Shaping a minibinder against a DUF192 domain-containing protein

The surface that the binder covers runs from a short helix, across an exposed strand, to loops bearing a tryptophan and a proline. It belongs to a DUF192 domain-containing protein from Rhodobacterales.

Target sequence: MIRAALCLLVWLTGATALWAETCREDELRLRGSGSELRFTIELAQSPEERAQGLMFRESLPRGAGMLFVFEHPQRVAFWMKNTLIPLDLIFVDQSGTVTRVHPNAIPHDETPIPGGDAVFAVLEINGGLAARYGIAPGTQMQHKVFSDGPAAWPC

Starting minibinder, 70 residues: QKKKKKIYYFSIEFNGWTMPGAIEAKDKEAFLKRVKKVYKKLKATFNDDDPDSDFKLKIGKPDKFEVIKQ

Computed backbone of the complex, before any changes:
């Protein structure tokens, strides 16, 4: 009876742990590109984190990325200064819907890359993956950062 | 050889656009000179030839930004 009660408690705590992993801070899910995609992400939410970005990174794992998050939708431009690897820049509105993809941004290129008029977040991943996985305008993202607006794909 | 460069984290606000960035420079004067070059590229990229257009620059660490007017 005591061991059966401990198993029930572990089951209940296990269930809450599984629920807590549904929208993890370090995981970004994408749909509408074919199969569901998952990236392990770093968040860049502060002005300094966004300004640093992926500068000086010599590599990114294939399943990794950085999600830049702004305080509100706005016009944003990005650049590739001090960025050593080619990246796909994926611009996202407040609902988590992809609005523009800039593929294969050129390392070290200081030319500004405009993202659009109502950008809330930007996903940076290894160059070429957006084309490979079919990430395009209309692709939807799931992450807690989109919860404050009407999310297209809620947690 | 002994030159110590700092990384200046910034955000340029111009004509409704926001561009985050970081530049290595030895001091604030050198940094500001380089930021003006970035601003010129922004104007060119967005075809802004308004002589009265200006930019707002935010410089700082994560929780402390200094606003510098041009």
């Amino acid at each position: 009876m005591i061991r059966a009660a401990l198993c029930l408690l572990v089951w209940l705590t296990g269930a809450t742990a599984l629920w807590a992993e549904t929208c993890r801070e370090d995981e970004l899910r994408l749909r509408g590109s074919g199969s569901e995609l998952r990236f392990t992400i770093e968040l860049a939410q502060s002005p300094e984190e966004r300004a640093q970005g992926l500068m000086f990174r010599e590599s990114l794992p294939r399943g990794a990325g950085m999600l830049f998050v702004f305080e509100h939708p706005q016009r944003v431009a990005f650049w590739m200064k001090n960025t050593l690897i080619p990246l796909d820049l994926i611009f996202v509105d407040q609902s988590g819907t992809v609005t523009r993809v800039h593929p294969n941004a050129i390392p070290h290129d200081e030319t500004p890359i405009p993202g659009g008029d109502a950008v809330f977040a930007v996903l940076e991943i290894n160059g070429g993956l957006a084309a490979r996985y079919g990430i395009a305008p209309g692709t939807q993202m799931q992450h807690k950062v989109f919860s404050d607006g009407p999310a297209a794909w809620p947690c | 050889q002994k030159k110590k460069k700092k990384i200046y984290y910034f955000s340029i606000e111009f004509n409704g656009w926001t561009m985050p960035g970081a530049i290595e420079a030895k001091d604030k004067e050198a940094f500001l000179k380089r930021v003006k070059k970035v601003y010129k590229k922004l104007k060119a990229t967005f075809n802004d030839d308004d002589p009265d257009s200006d930019f707002k620059l935010k410089i700082g660490k994560p929780d402390k930004f200094e606003v510098i007017k041009q």

Every structure and every change in binding described here comes from a computer's assessment of predicted interfaces, not from measurement. Each design is made from and compared with the baseline, the best binder so far, and replacements are always in the binder.

Does P20I improve, impair or maintain binding? It is predicted to impair it severely. In the binder's second strand, P20 rests against target R50 and F78, whereas the isoleucine variant cannot be placed reliably. The compact proline ring may fit a space that a branched side chain cannot, and it stays.

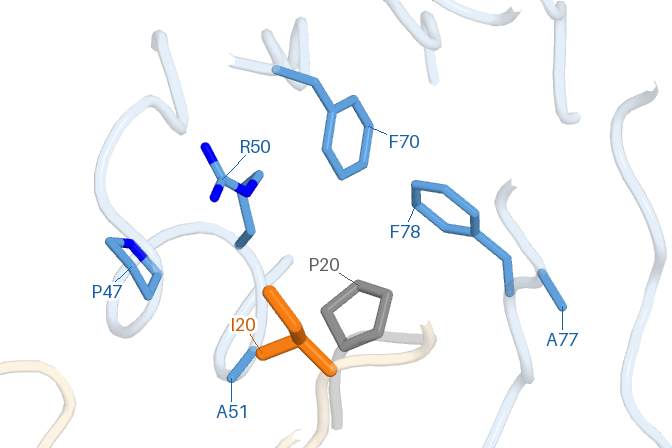
P20I, with the old side chain in gray, the new one in orange and target residues, including R50 and F78, in blue. Each close-up shows one of several predicted models, with close polar atoms joined by dashes; the text goes by what most predictions agree on, which may be fewer bonds.

Is binding preserved in the T18P variant? No, predicted binding falls sharply. Binder T18, also in the second strand, hydrogen-bonds to target Q74 and pairs its backbone with target R75 and A77. Proline has no amide hydrogen to donate, which probably breaks this pairing and would explain why no dependable complex emerges. The baseline stands.

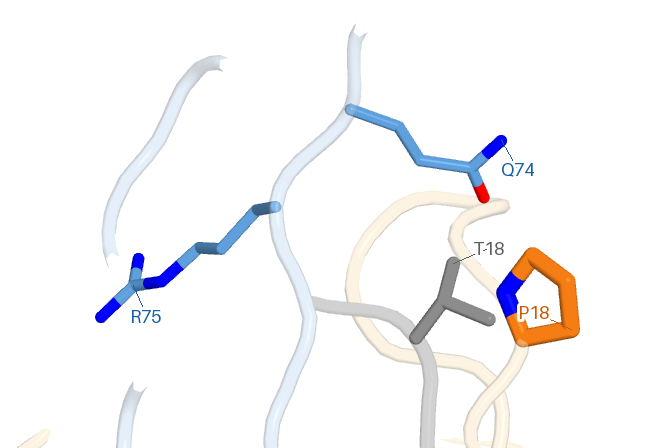
T18P beside target Q74 and R75.

Will the target be bound less tightly after A22W? Yes, much less tightly, by prediction. Farther along the same strand, binder A22 lies against target M55. The variant has no convincing placement, perhaps because an indole is too large for a spot that suits a methyl group. Alanine remains.

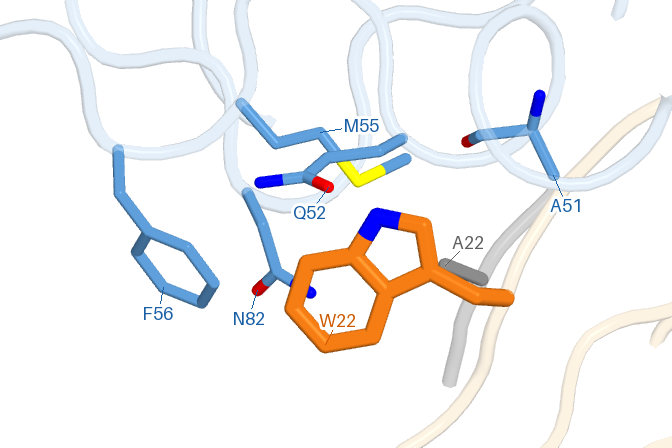
A22W near target Q52, M55 and F56.

Is the V38H variant predicted to bind more strongly? No, it appears far weaker and is dropped. V38 reaches from the binder's helix to target W79. The variant's position is uncertain, but a larger, polar histidine plausibly spoils that hydrophobic contact.

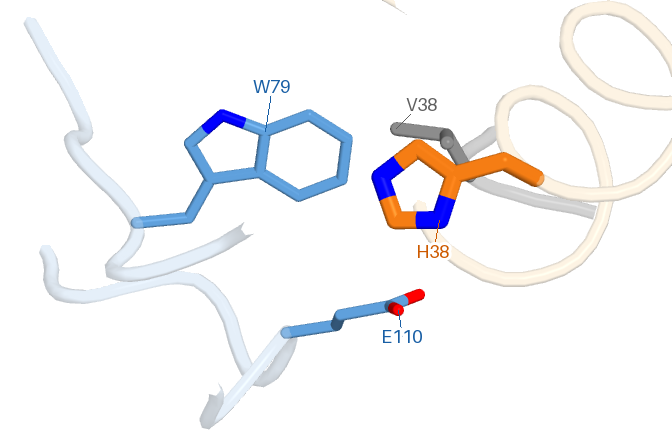
V38H, overlaid on the earlier design's pose, with target W79 and E110.

What does M19L do to how well the binder recognises the target? Predicted recognition suffers. From the second strand, binder M19 touches target A77, W79 and P112, while leucine yields no trustworthy arrangement. Both are hydrophobic, so the difficulty may be leucine's shorter reach or its shape. Methionine is retained.

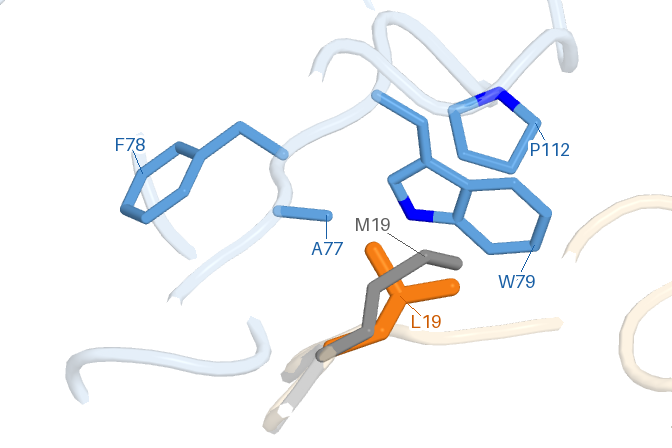
M19L among target A77, F78, W79 and P112.

Is G60I likely to improve, impair or maintain binding? Computed binding improves. Glycine in the binder's third strand only grazes target E48, but isoleucine settles against both P47 and E48 on the target helix. The added side chain seems to fill unused space, and G60I enters the baseline.

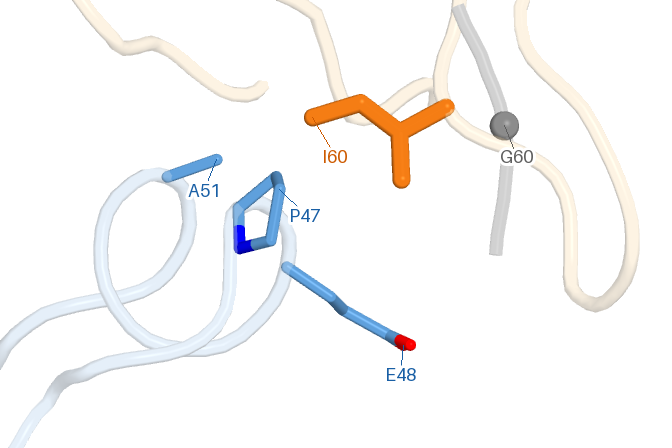
G60I facing target P47, E48 and A51.

Does the T45A variant preserve binding? No, modelled binding is reduced. T45 on the binder's helix leans on target P112, whereas alanine merely brushes target P112 and P114. In this setting the smaller side chain apparently leaves the packing loose, and threonine stays.

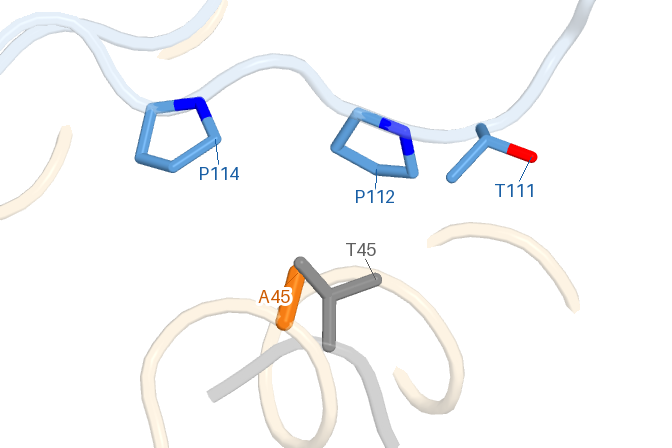
T45A near target T111, P112 and P114.

Will the target be held less tightly after V38M/K41E/L42K/I60M? Yes, the predicted loss is large. In the baseline, binder V38 meets target W79, binder K41 and L42 meet target P112, and binder I60 covers target P47 and E48. K41 also forms a salt bridge with target E110. Glutamate there could repel its former partner, and lysine at 42 puts charge into a hydrophobic contact. With no reliable structure and four simultaneous replacements, none can be singled out, and all are discarded.

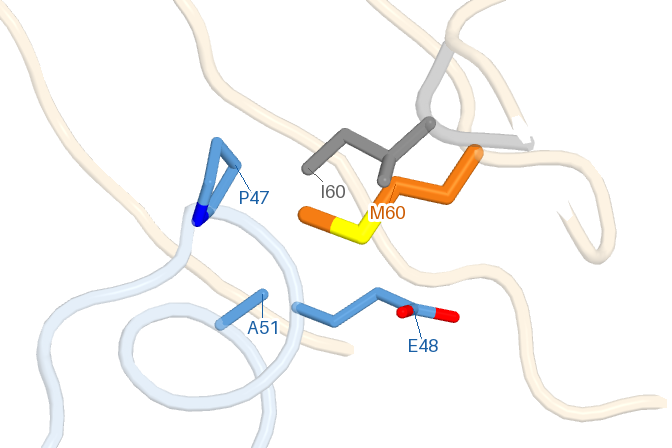
I60M beside target P47, E48 and A51.

Is Y9H/I23V/K41Q/T45A predicted to bind more strongly? No, it appears weaker. In the binder's first strand, H9 keeps tyrosine's contacts with target E48, A51 and Q52. Binder V23, in the second strand, still meets target W79 and K81, and binder A45 meets target P112. However, glutamine at 41 gives up the salt bridge to target E110 and the packing on P112, and binder M19 loses touch with target F78. These losses may contribute, as may T45A, which was unfavourable alone. The baseline is unchanged.

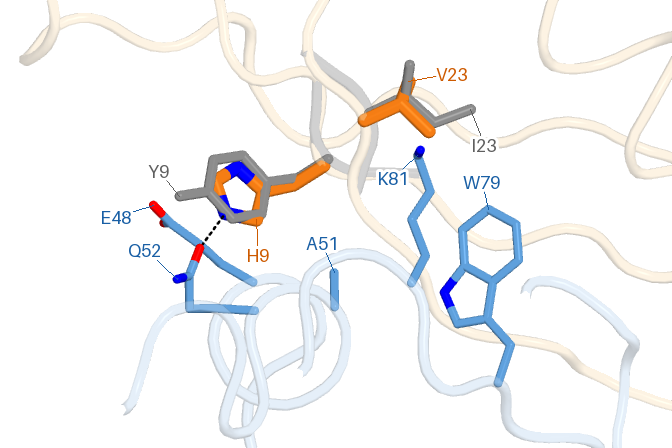
Y9H and I23V with target E48, A51, Q52, W79 and K81.

How does G21A/F46I affect recognition of the target? Predicted recognition improves, and both replacements are carried forward. Alanine in the second strand turns a glancing contact with target W79 into proper packing, while isoleucine in the helix keeps phenylalanine's contact with target P114. Binder G16 gains a backbone hydrogen bond to target R75, and binder W17 and P20 reach target A77 and F70, respectively. Binder F10, W17 and M19 lose their respective contacts with target W79, G116 and F78. The strand may be better seated, though neither replacement can take sole credit.

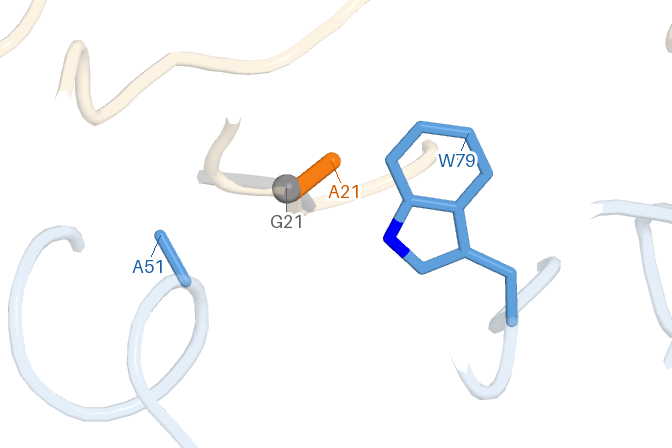
G21A near target A51 and W79.

Would you expect Y9H/N15E to improve, impair or maintain binding? It is expected to maintain it. Histidine again preserves the contacts with the target helix, including a hydrogen bond to Q52. Binder loop position 15 bonds to target R75 through backbone, which may explain its tolerance. Binder I46 slips off target P114, and the pair is not adopted.

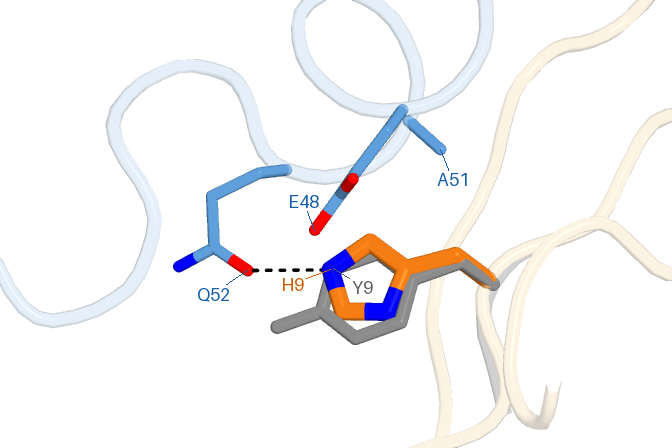
Y9H against target E48, A51 and Q52.

Is binding preserved with I7L/Y9H/T18V/D54T? It is predicted to be preserved and improved, making this the baseline. Valine at 18 keeps the backbone pairing with target R75 and A77 and adds packing against target F70 and Q74, as suits a nonpolar, strand-favouring residue. In the first strand, position 7 trades target F56 for M55. Binder H9 retains tyrosine's contacts, and loop position 54 has no lasting contact either way. T18V is a plausible contributor, but it is never tested alone.

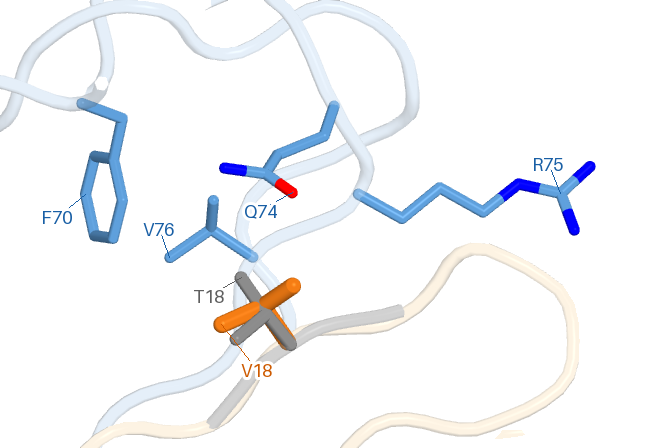
T18V with target F70, Q74, R75 and V76.

Will the target be bound less tightly after T45A/K58Y? No, about equally tightly in the prediction, so the baseline stands. Binder T45 now rests on target P114, and alanine reaches both that proline and P112. Binder K41 regains its salt bridge to target E110, while position 58 in the third strand stays out of steady contact. The altered surroundings may explain why alanine is tolerated here.

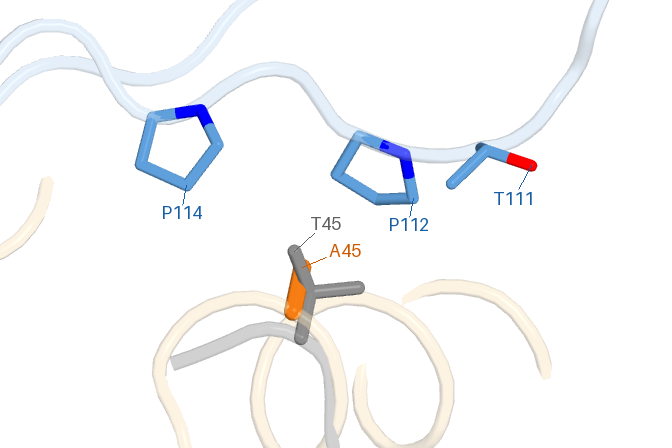
T45A alongside target T111, P112 and P114.

Is the A44K variant predicted to bind more strongly? No, it appears comparable and is not kept. Neither side chain at this helix position engages the target consistently, so the added charge presumably has little to act on.

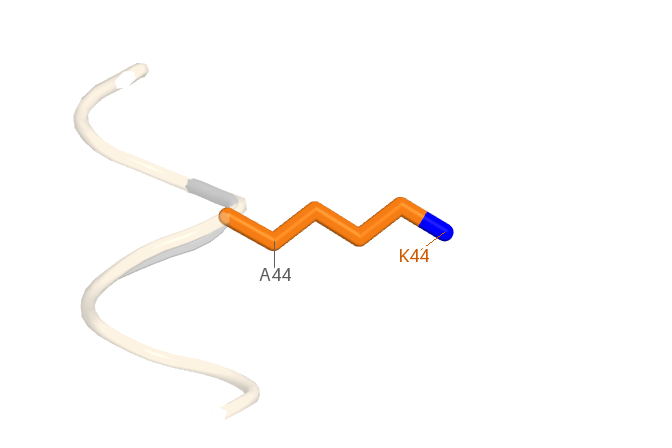
A44K, with no target residue near enough to draw.

What is the effect of M19F/R34K on recognition? Modelled recognition looks essentially the same. Phenylalanine keeps target A77 and W79 and exchanges P112 for F78. On the binder's helix, lysine at 34 loses arginine's salt bridge to target E110 but also escapes the like charge of target K81. Binder T45 shifts from target P114 to P112, and binder H9 leaves target E48. Gains and losses may cancel, and neither replacement is retained.

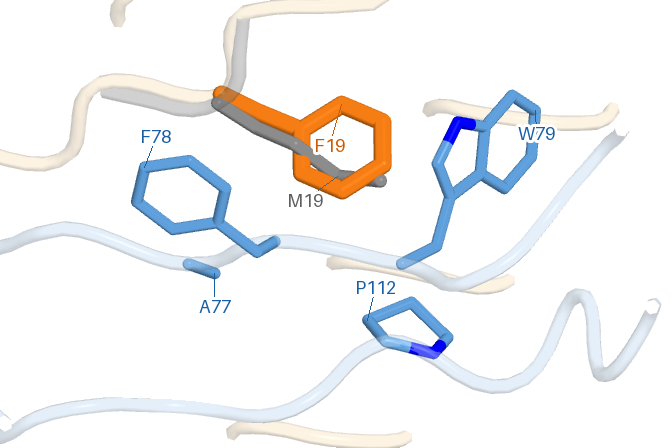
M19F among target A77, F78, W79 and P112.

Does W17E improve, impair or maintain binding? It greatly impairs computed binding. In the binder's second strand, W17 spreads over target R75, V76, A77 and P114. A smaller, charged glutamate probably cannot replace that broad surface, and the variant finds no clear seat. Tryptophan stays.

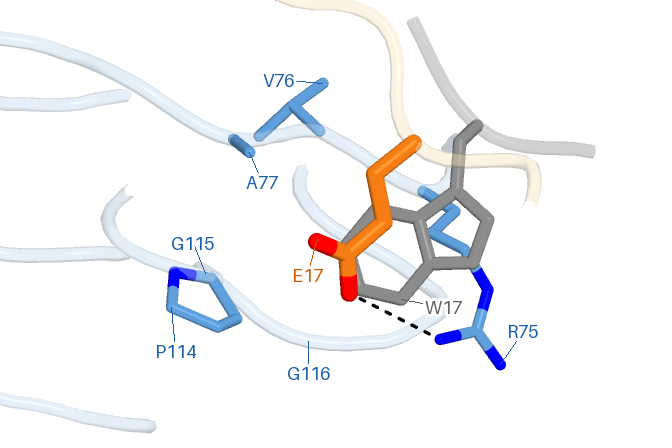
W17E near target R75, V76, A77 and P114.

Is binding preserved in the I23V/K41V variant? Yes, predicted binding is essentially preserved. Valine at 23 still contacts target W79 and K81, and valine at 41 still contacts target P112. Shorter nonpolar side chains seem sufficient but bring no advantage, so the baseline holds.

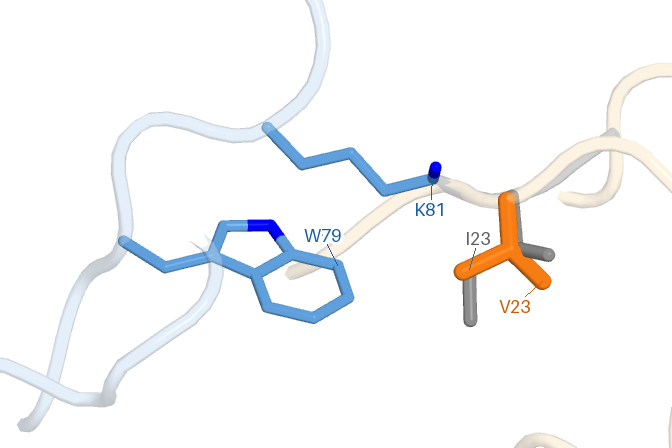
I23V beside target W79 and K81.

Will the target be held less tightly after P20Y/A21F? Yes, it is predicted to be held far less tightly. Binder P20 nestles among target R50, F70 and F78, and binder A21 lies against target W79. Two aromatic rings probably crowd this close fit, although the complex is too uncertain to show how. Both are set aside.

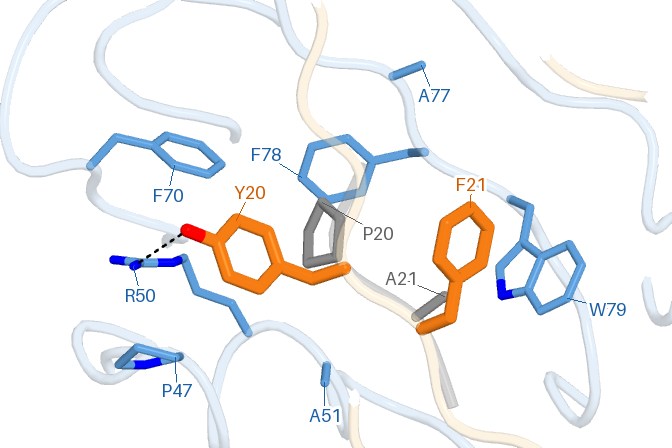
P20Y and A21F with target R50, F70, F78 and W79.

Is the I60V variant predicted to bind more strongly? No, it appears comparable. Valine covers target P47 and E48 as isoleucine does, suggesting that the extra carbon matters little. Isoleucine remains.

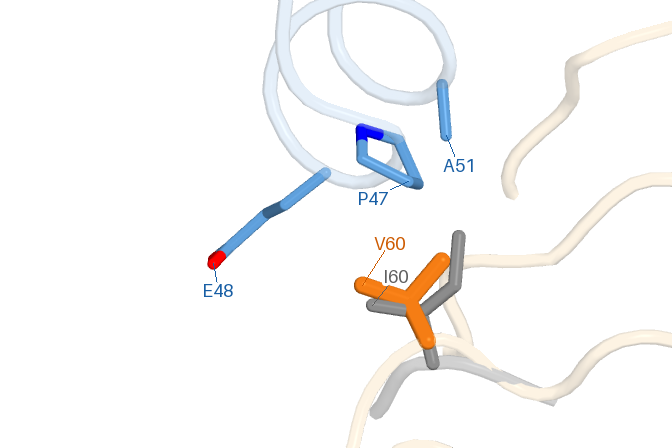
I60V facing target P47, E48 and A51.

The best design overall carries I7L/Y9H/T18V/G21A/F46I/D54T/G60I. It is predicted to bind far better than the starting binder, and its interface is modelled with confidence.

Final sequence: QKKKKKLYHFSIEFNGWVMPAAIEAKDKEAFLKRVKKVYKKLKATINDDDPDSTFKLKIIKPDKFEVIKQ

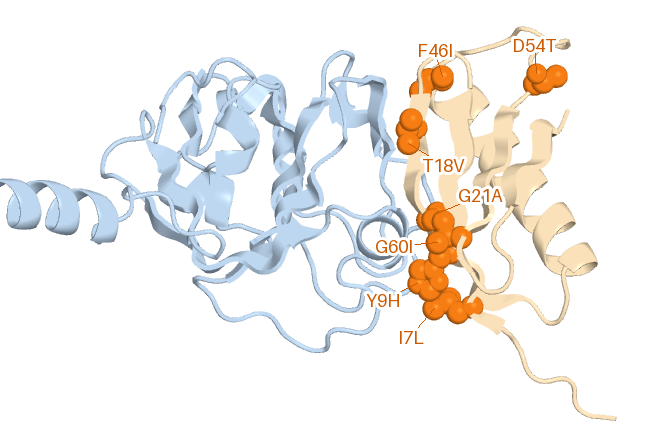
The whole final complex, with the target in pale blue, the binder in pale orange and side chains that differ from the start as orange spheres.

The predictions favour a binder strand whose backbone pairs with target R75 and A77 and whose side chains fit closely around that pairing. Along it they prefer a broad aromatic at 17, a strand-forming residue such as valine at 18, methionine or perhaps phenylalanine at 19, proline at 20, small alanines at 21 and 22, and isoleucine or valine at 23. Against the target helix, they favour a branched hydrophobic residue at binder position 60 and a hydrogen-bonding ring, tyrosine or histidine, at 9. From the binder's helix, they favour nonpolar packing by 38 on target W79, and by 41, 42, 45 and 46 on target P112 and P114.

They argue against proline at binder position 18, glutamate at 17, leucine at 19, bulky side chains at 20 to 22 and histidine at 38. Alanine at 45 appears to depend on its surroundings, and charge changes at 41 and 42 deserve caution, although the evidence for those comes only from combined replacements.